User: The target is a MarR family winged helix-turn-helix transcriptional regulator from Micrococcales: MKTDCYSTTIRSATRKVTGMYDAALKPAGITIAQLALLRRLSDETALSVEDLAKSAELERSTAARNVRLLEKQGLVSIGKSDSDRRAVTILLTTHGVETRHRSEPLWEQAQRDFEAKVGVDAANALRSLLQAV
The starting minibinder is: GYLRRMHYYFRRVVRALRRGNRRAARRAFRRFAYYFKAYQAELEYPDAELQQLADELRDFARNGDRDGEDFEDYADEADNYISDLAA

Structure prediction before any mutation:
Amino acid sequence: MKTDCYSTTIRSATRKVTGMYDAALKPAGITIAQLALLRRLSDETALSVEDLAKSAELERSTAARNVRLLEKQGLVSIGKSDSDRRAVTILLTTHGVETRHRSEPLWEQAQRDFEAKVGVDAANALRSLLQAV
Amino acid sequence: GYLRRMHYYFRRVVRALRRGNRRAARRAFRRFAYYFKAYQAELEYPDAELQQLADELRDFARNGDRDGEDFEDYADEADNYISDLAA
Repeated sequence: MKTDCYSTTIRSATRKVTGMYDAALKPAGITIAQLALLRRLSDETALSVEDLAKSAELERSTAARNVRLLEKQGLVSIGKSDSDRRAVTILLTTHGVETRHRSEPLWEQAQRDFEAKVGVDAANALRSLLQAV
Repeated sequence: GYLRRMHYYFRRVVRALRRGNRRAARRAFRRFAYYFKAYQAELEYPDAELQQLADELRDFARNGDRDGEDFEDYADEADNYISDLAA
């Protein structure tokens, strides 16, 4: 097959899988990328934008943009660091905690739909294979 | 195709905003939106990240660029994302 570039194949698969998860999460009003950020945040312990970016493996500007979108939806609140008033810190709101909780069964359904599409053994092997890169 | 034209008009909106030409930015955005909708309609699952980028572009086109650094970061990020769709 003349179209078997690994990079292109993975990029295409990523878009399709992301679309499937986003569709499953639609009743909760968030995307899979947003859920990934909500899972890294807390309503008790503030996290800096810098630390969120590192944890999520995002550029700082990308993390900042996503945080602004989450704040617009009422899912996070933005504060100032006690030690550096220019540093931005992020906490989940009550609505953010509730949204994350509501997304869990939707996310679990997407996990099972993926496994049904490719087979459970293949899905587990794929996870191991991708970790090796 | 629709993706290439969408990308072209995205860049026209950005250029118009950099010049402070709100009227040109709104005109270019209407063309962007047409191709954006056509592109999304062809996908099995509409691209939610692209939708967010389009919503932000609309907001910039309507309100102008108040903070050049925030806009420039957005423009670079969005251009890279759209370029990767063609790869």
Where do they meet?

Advisor: Mostly along the target's helices. Binder Y45, in a loop, lies against target G19, M20 and A23. On binder helix 3, A48 meets target D22, while E49, E56 and D59 form salt bridges to target R65 or K72. On helix 4, E77 engages target T62 and R65, and D84 and L85 reach target R15. All structures and binding effects here are computed, with no experimental test.

User: Sort M6A, Y45D and Q51E, taken together, into a bin: stronger binder, weaker binder or no change.

Advisor: Much weaker, by prediction. Only Y45 has steady target contacts beforehand, and aspartate probably suits its nonpolar patch poorly. The variant has no reliable pose to confirm that.

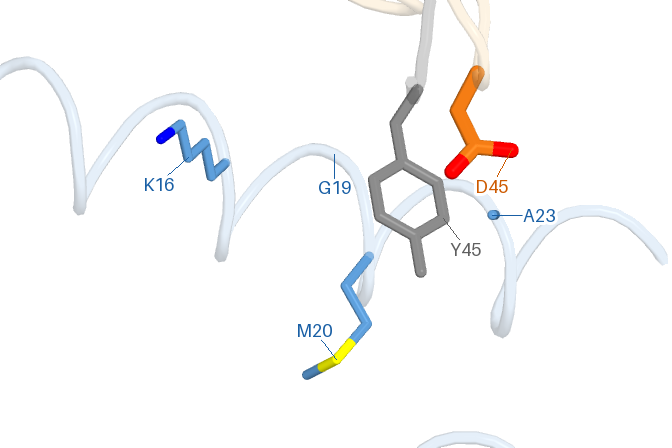
Y45D near target G19, M20 and A23, with the old side chain gray, the new one orange and target residues blue. Here and below, any dashes link polar atoms that lie close in one sampled model; the text follows the consensus of the predictions, so the two can differ.

User: Can you tell me whether E56T with D73V damages the interface?

Advisor: Yes, predicted binding suffers. E56 pairs with target R65 and rests on L69, while D73 grazes target S61. The new pose is uncertain, but threonine lacks the charge for that salt bridge.

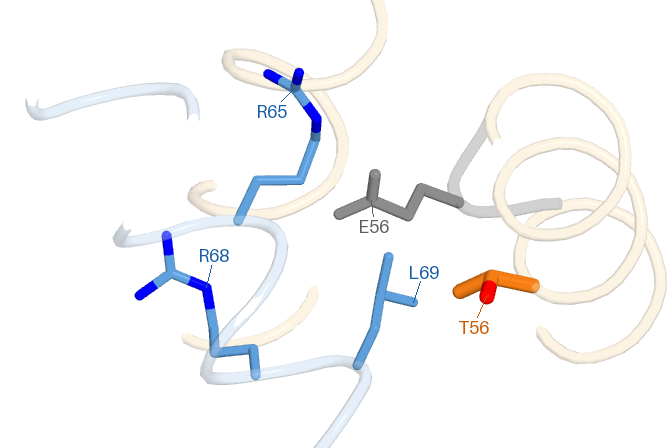
E56T beside target R65, R68 and L69.

User: What's the verdict on Y45L, D73F and D84A?

Advisor: Unfavorable, with far weaker predicted binding and no dependable pose. The loop loses its aromatic ring, and helix 4 loses acids facing a basic site. Either could matter.

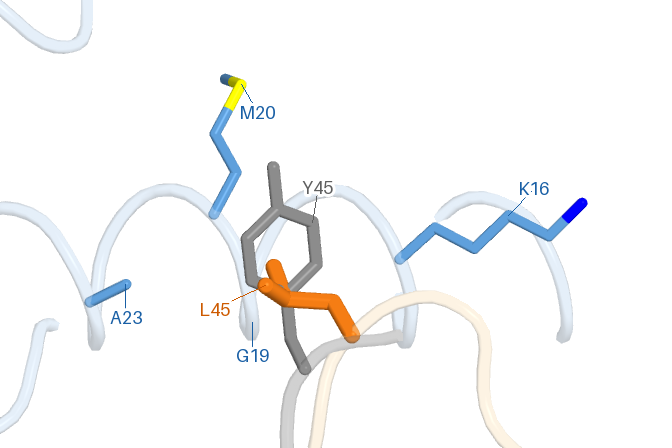
Y45L beside target G19, M20 and A23.

User: Say we engineer in Y45F and D73E. Gain, loss or no real change?

Advisor: A predicted loss. Both changes are conservative, removing the loop tyrosine's hydroxyl and lengthening the acid near target S61. Without a trustworthy pose, the cause stays open.

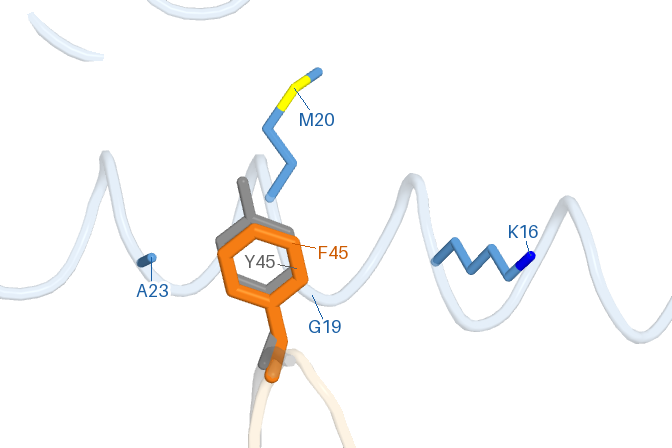
Y45F near target K16, G19, M20 and A23.

User: Would E69R, E77S and A86L hurt how the binder sticks?

Advisor: No, they are predicted to help greatly, and this variant becomes the parent sequence. S77 gives up glutamate's salt bridge to target R65 but nestles against it and still hydrogen-bonds to target T62. Binder D70, D73 and D76 gain contacts with target R68, A64 and S61, respectively. A smaller residue may let helix 4 settle closer, though R69 and L86, which lack steady contacts, could also contribute.

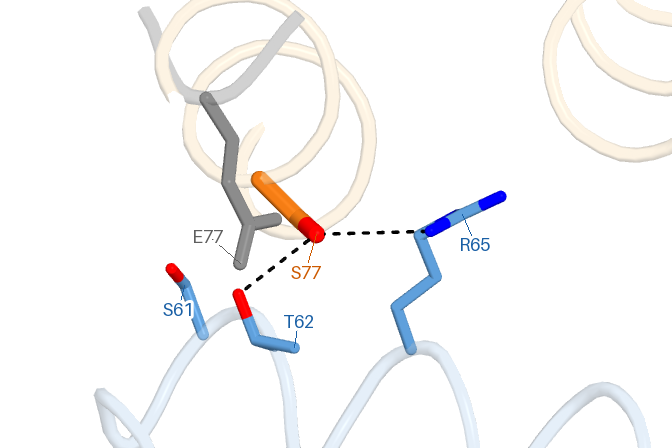
E77S beside target S61, T62 and R65.

User: Does the E56S, Y74Q, A87Y variant enhance binding?

Advisor: No, modeled binding drops sharply. Q74 and Y87 lean more fully on target R65 and R11, but S56 loses the bridge to target R65, and D76 its hydrogen bond to target S61. The added packing apparently cannot compensate.

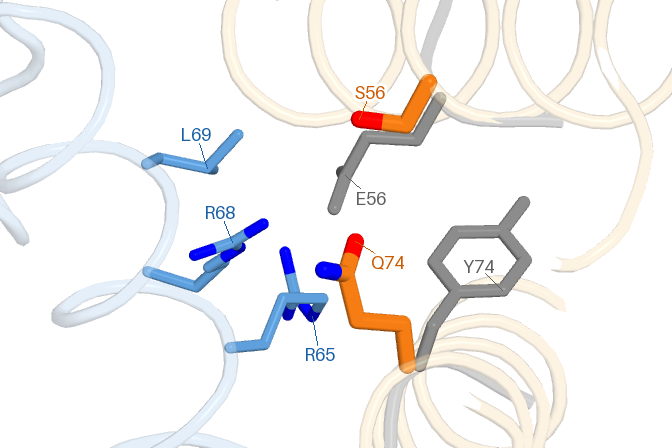
E56S and Y74Q near target R65, R68 and L69.

User: Which bin for Q52K, E56M and D76E: stronger, weaker or unchanged?

Advisor: Far weaker, as computed. M56 still lies against target R65 and L69 but forms no salt bridge. K52 and E76 touch target Q34 and S61 without the earlier hydrogen bonds. This suggests that polar pairing matters beyond simple contact.

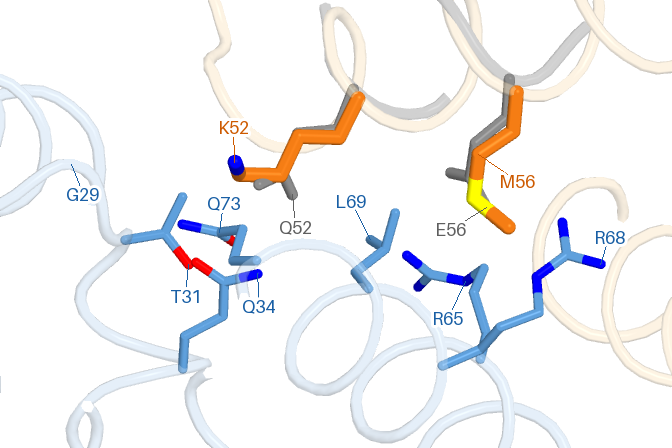
Q52K and E56M near target T31, Q34, R65 and L69.

User: Do A48Q, D73M and D84R damage the interface?

Advisor: Yes, binding is expected to suffer badly. Q48 and M73 keep the same neighbors, while position 84 trades its bonds to target R11 for a salt bridge to target E59. Shedding acids beside so many arginines may be costly.

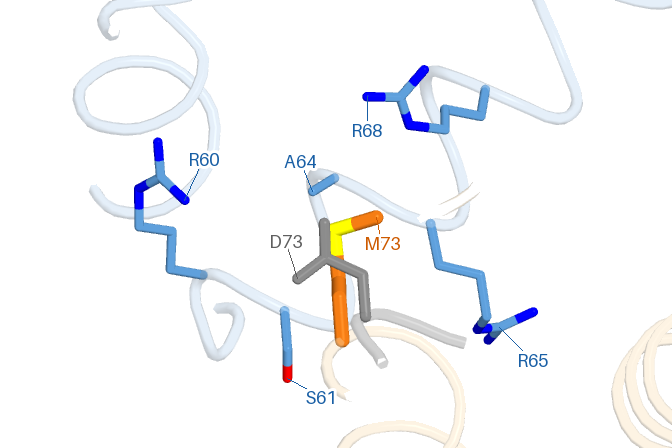
D73M near target R60, S61 and A64.

User: What's the verdict on A48H with S77T?

Advisor: Strongly unfavorable in the prediction, with no settled pose. Both enlarge small residues, A48 against target D22 and S77 against target T62 and R65, so crowding is plausible.

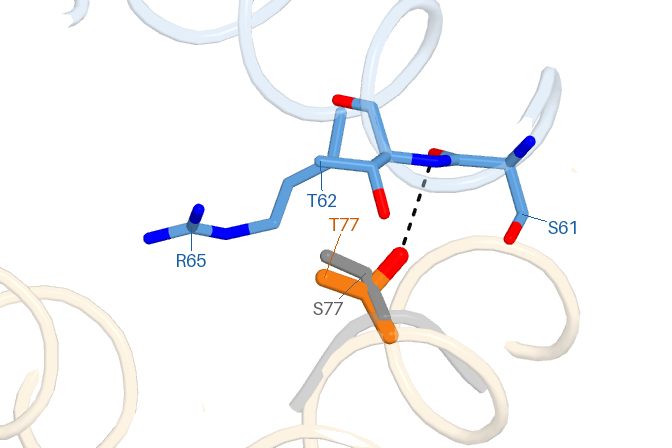
S77T beside target S61, T62 and R65.

User: Suppose we introduce Q52R, Y74F and S77E. Gain, loss or neither?

Advisor: A large predicted loss. The changes replace Q52, which hydrogen-bonds to target Q34, and restore glutamate at 77. That fits a preference for serine there, but the pose is unresolved and no change is isolated.

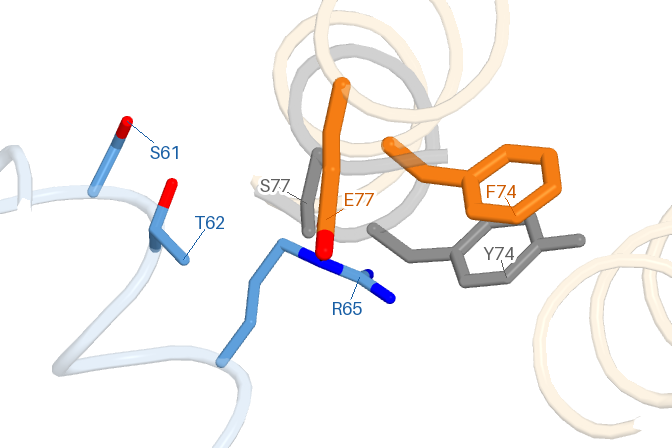
S77E and Y74F near target S61, T62 and R65.

User: Would E56L, D76S and L85A hurt binding?

Advisor: Yes, they are predicted to hurt. L56 preserves packing against target R65 and L69 without the charge pairing, and S76 loses the hydrogen bond to target S61. A85, like leucine, only skims target R15, so the lost polar contacts seem the likelier cause.

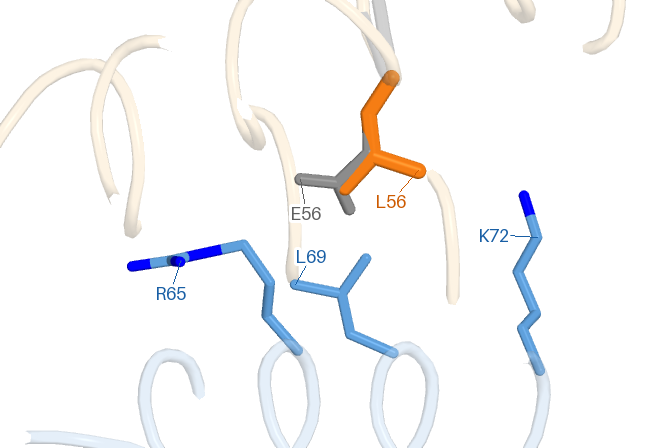
E56L beside target R65, L69 and K72.

User: Does Y45L with E56Y enhance binding?

Advisor: No, it greatly reduces predicted binding. No clear pose emerges, but the variant lacks both the ring that lies on target M20 and an acid that pairs with target R65.

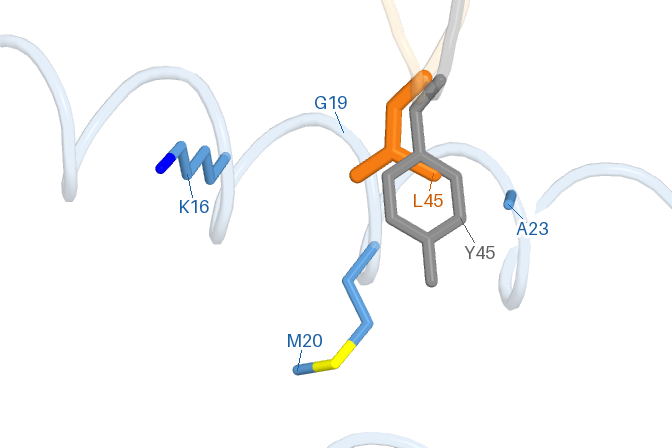
Y45L, overlaid on the earlier design's pose, near target G19, M20 and A23.

User: Sort L53W with L85E: stronger, weaker or no change?

Advisor: Much weaker, the prediction says. These leucines only brush target R65 and R15, respectively. Bulk or charge might disturb the binder's own packing, though there is no reliable pose to judge from.

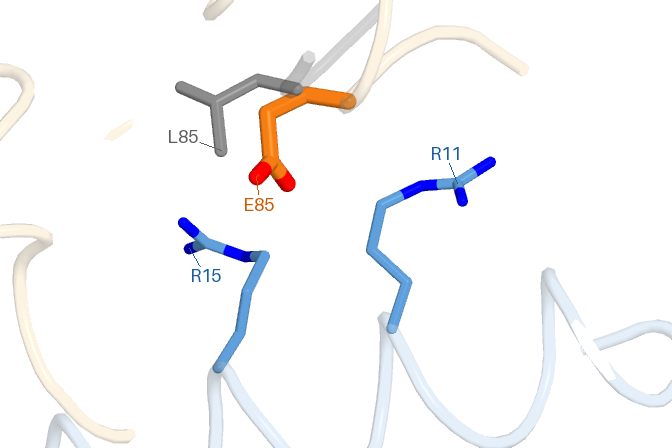
L85E near target R11 and R15.

User: Can you tell whether V13A with D65V damages the interface?

Advisor: It is predicted to benefit binding instead, making this the new parent sequence. Neither position, in helix 1 and a loop respectively, steadily touches the target before or after, and binder D84 loses its salt bridge to target R11. The contacts don't explain the gain.

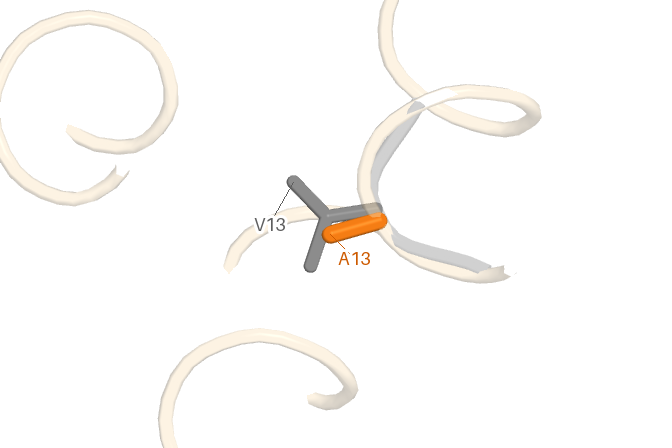
V13A, with no target residue close enough to draw.

User: And the verdict on E56D with D84P?

Advisor: Unfavorable, with far weaker computed binding and an uncertain pose. Aspartate keeps the charge but may fall short of target R65. Proline may distort helix 4 where D84 makes a backbone hydrogen bond to target R15.

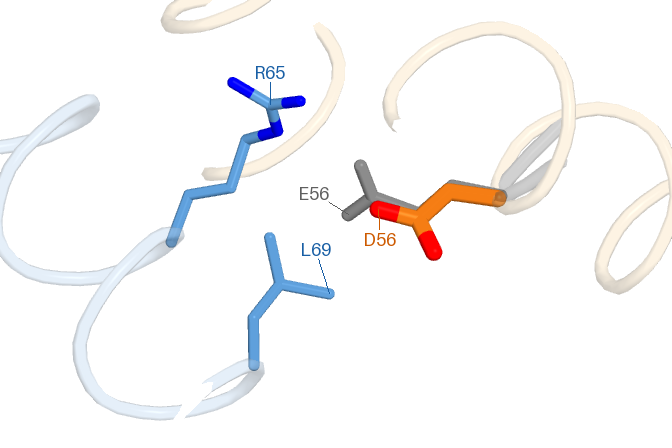
E56D, overlaid on the earlier design's pose, near target R65 and L69.

User: Say we put in L53V and D73Q. Gain, loss or no real change?

Advisor: Loss, as modeled. V53 still grazes target R65, and Q73 still sits against target S61 and A64, so the contacts offer no explanation. Lost charge or valine's poorer fit in helices might contribute.

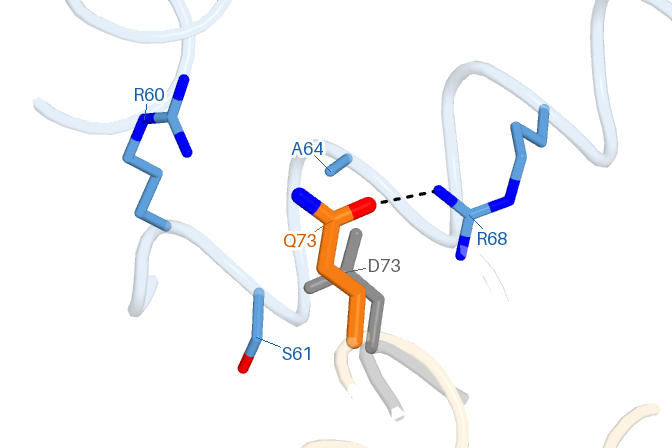
D73Q near target R60, S61, A64 and R68.

User: Would Y45L, L53Y and D73Q hurt how it sticks?

Advisor: Yes, they are predicted to hurt considerably, and the binder cannot be placed confidently. Every variant containing Y45L fares poorly, suggesting that target G19, M20 and A23 prefer tyrosine, though that change never comes alone.

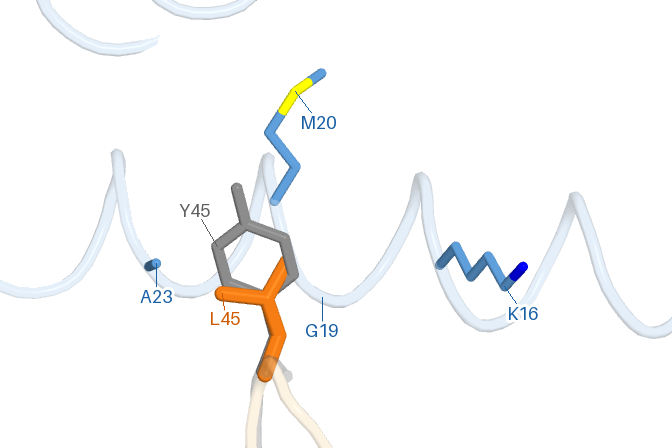
Y45L, superposed on the earlier design's pose, beside target G19, M20 and A23.

User: Which design is best overall?

Advisor: The one carrying V13A, D65V, E69R, E77S and A86L, which has a confidently modeled interface and far better predicted binding than the start: GYLRRMHYYFRRAVRALRRGNRRAARRAFRRFAYYFKAYQAELEYPDAELQQLADELRDFARNGVRDGRDFEDYADSADNYISDLLA

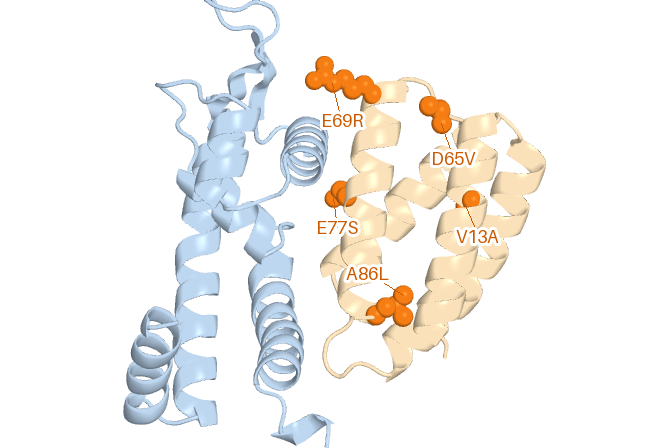
The final complex, with the target pale blue, the binder pale orange and side chains that differ from the start as orange spheres.

User: What does this target want from a binder?

Advisor: The predictions favor acids facing its arginines: binder E49 and E56 at target R65, and binder D70 at target R68. They favor tyrosine at 45 over target G19, M20 and A23, and small residues at 48 and 77, with S77 hydrogen-bonding to target T62 and R65. Along helix 4, D73 and D76 meet target S61, N80 bonds to target E59, and D84 and L85 hold target R15.

They disfavor replacing Y45 or E56, enlarging A48 or S77, and trading salt bridges or hydrogen bonds for packing alone. Since every variant combines changes, each single-position preference remains an inference.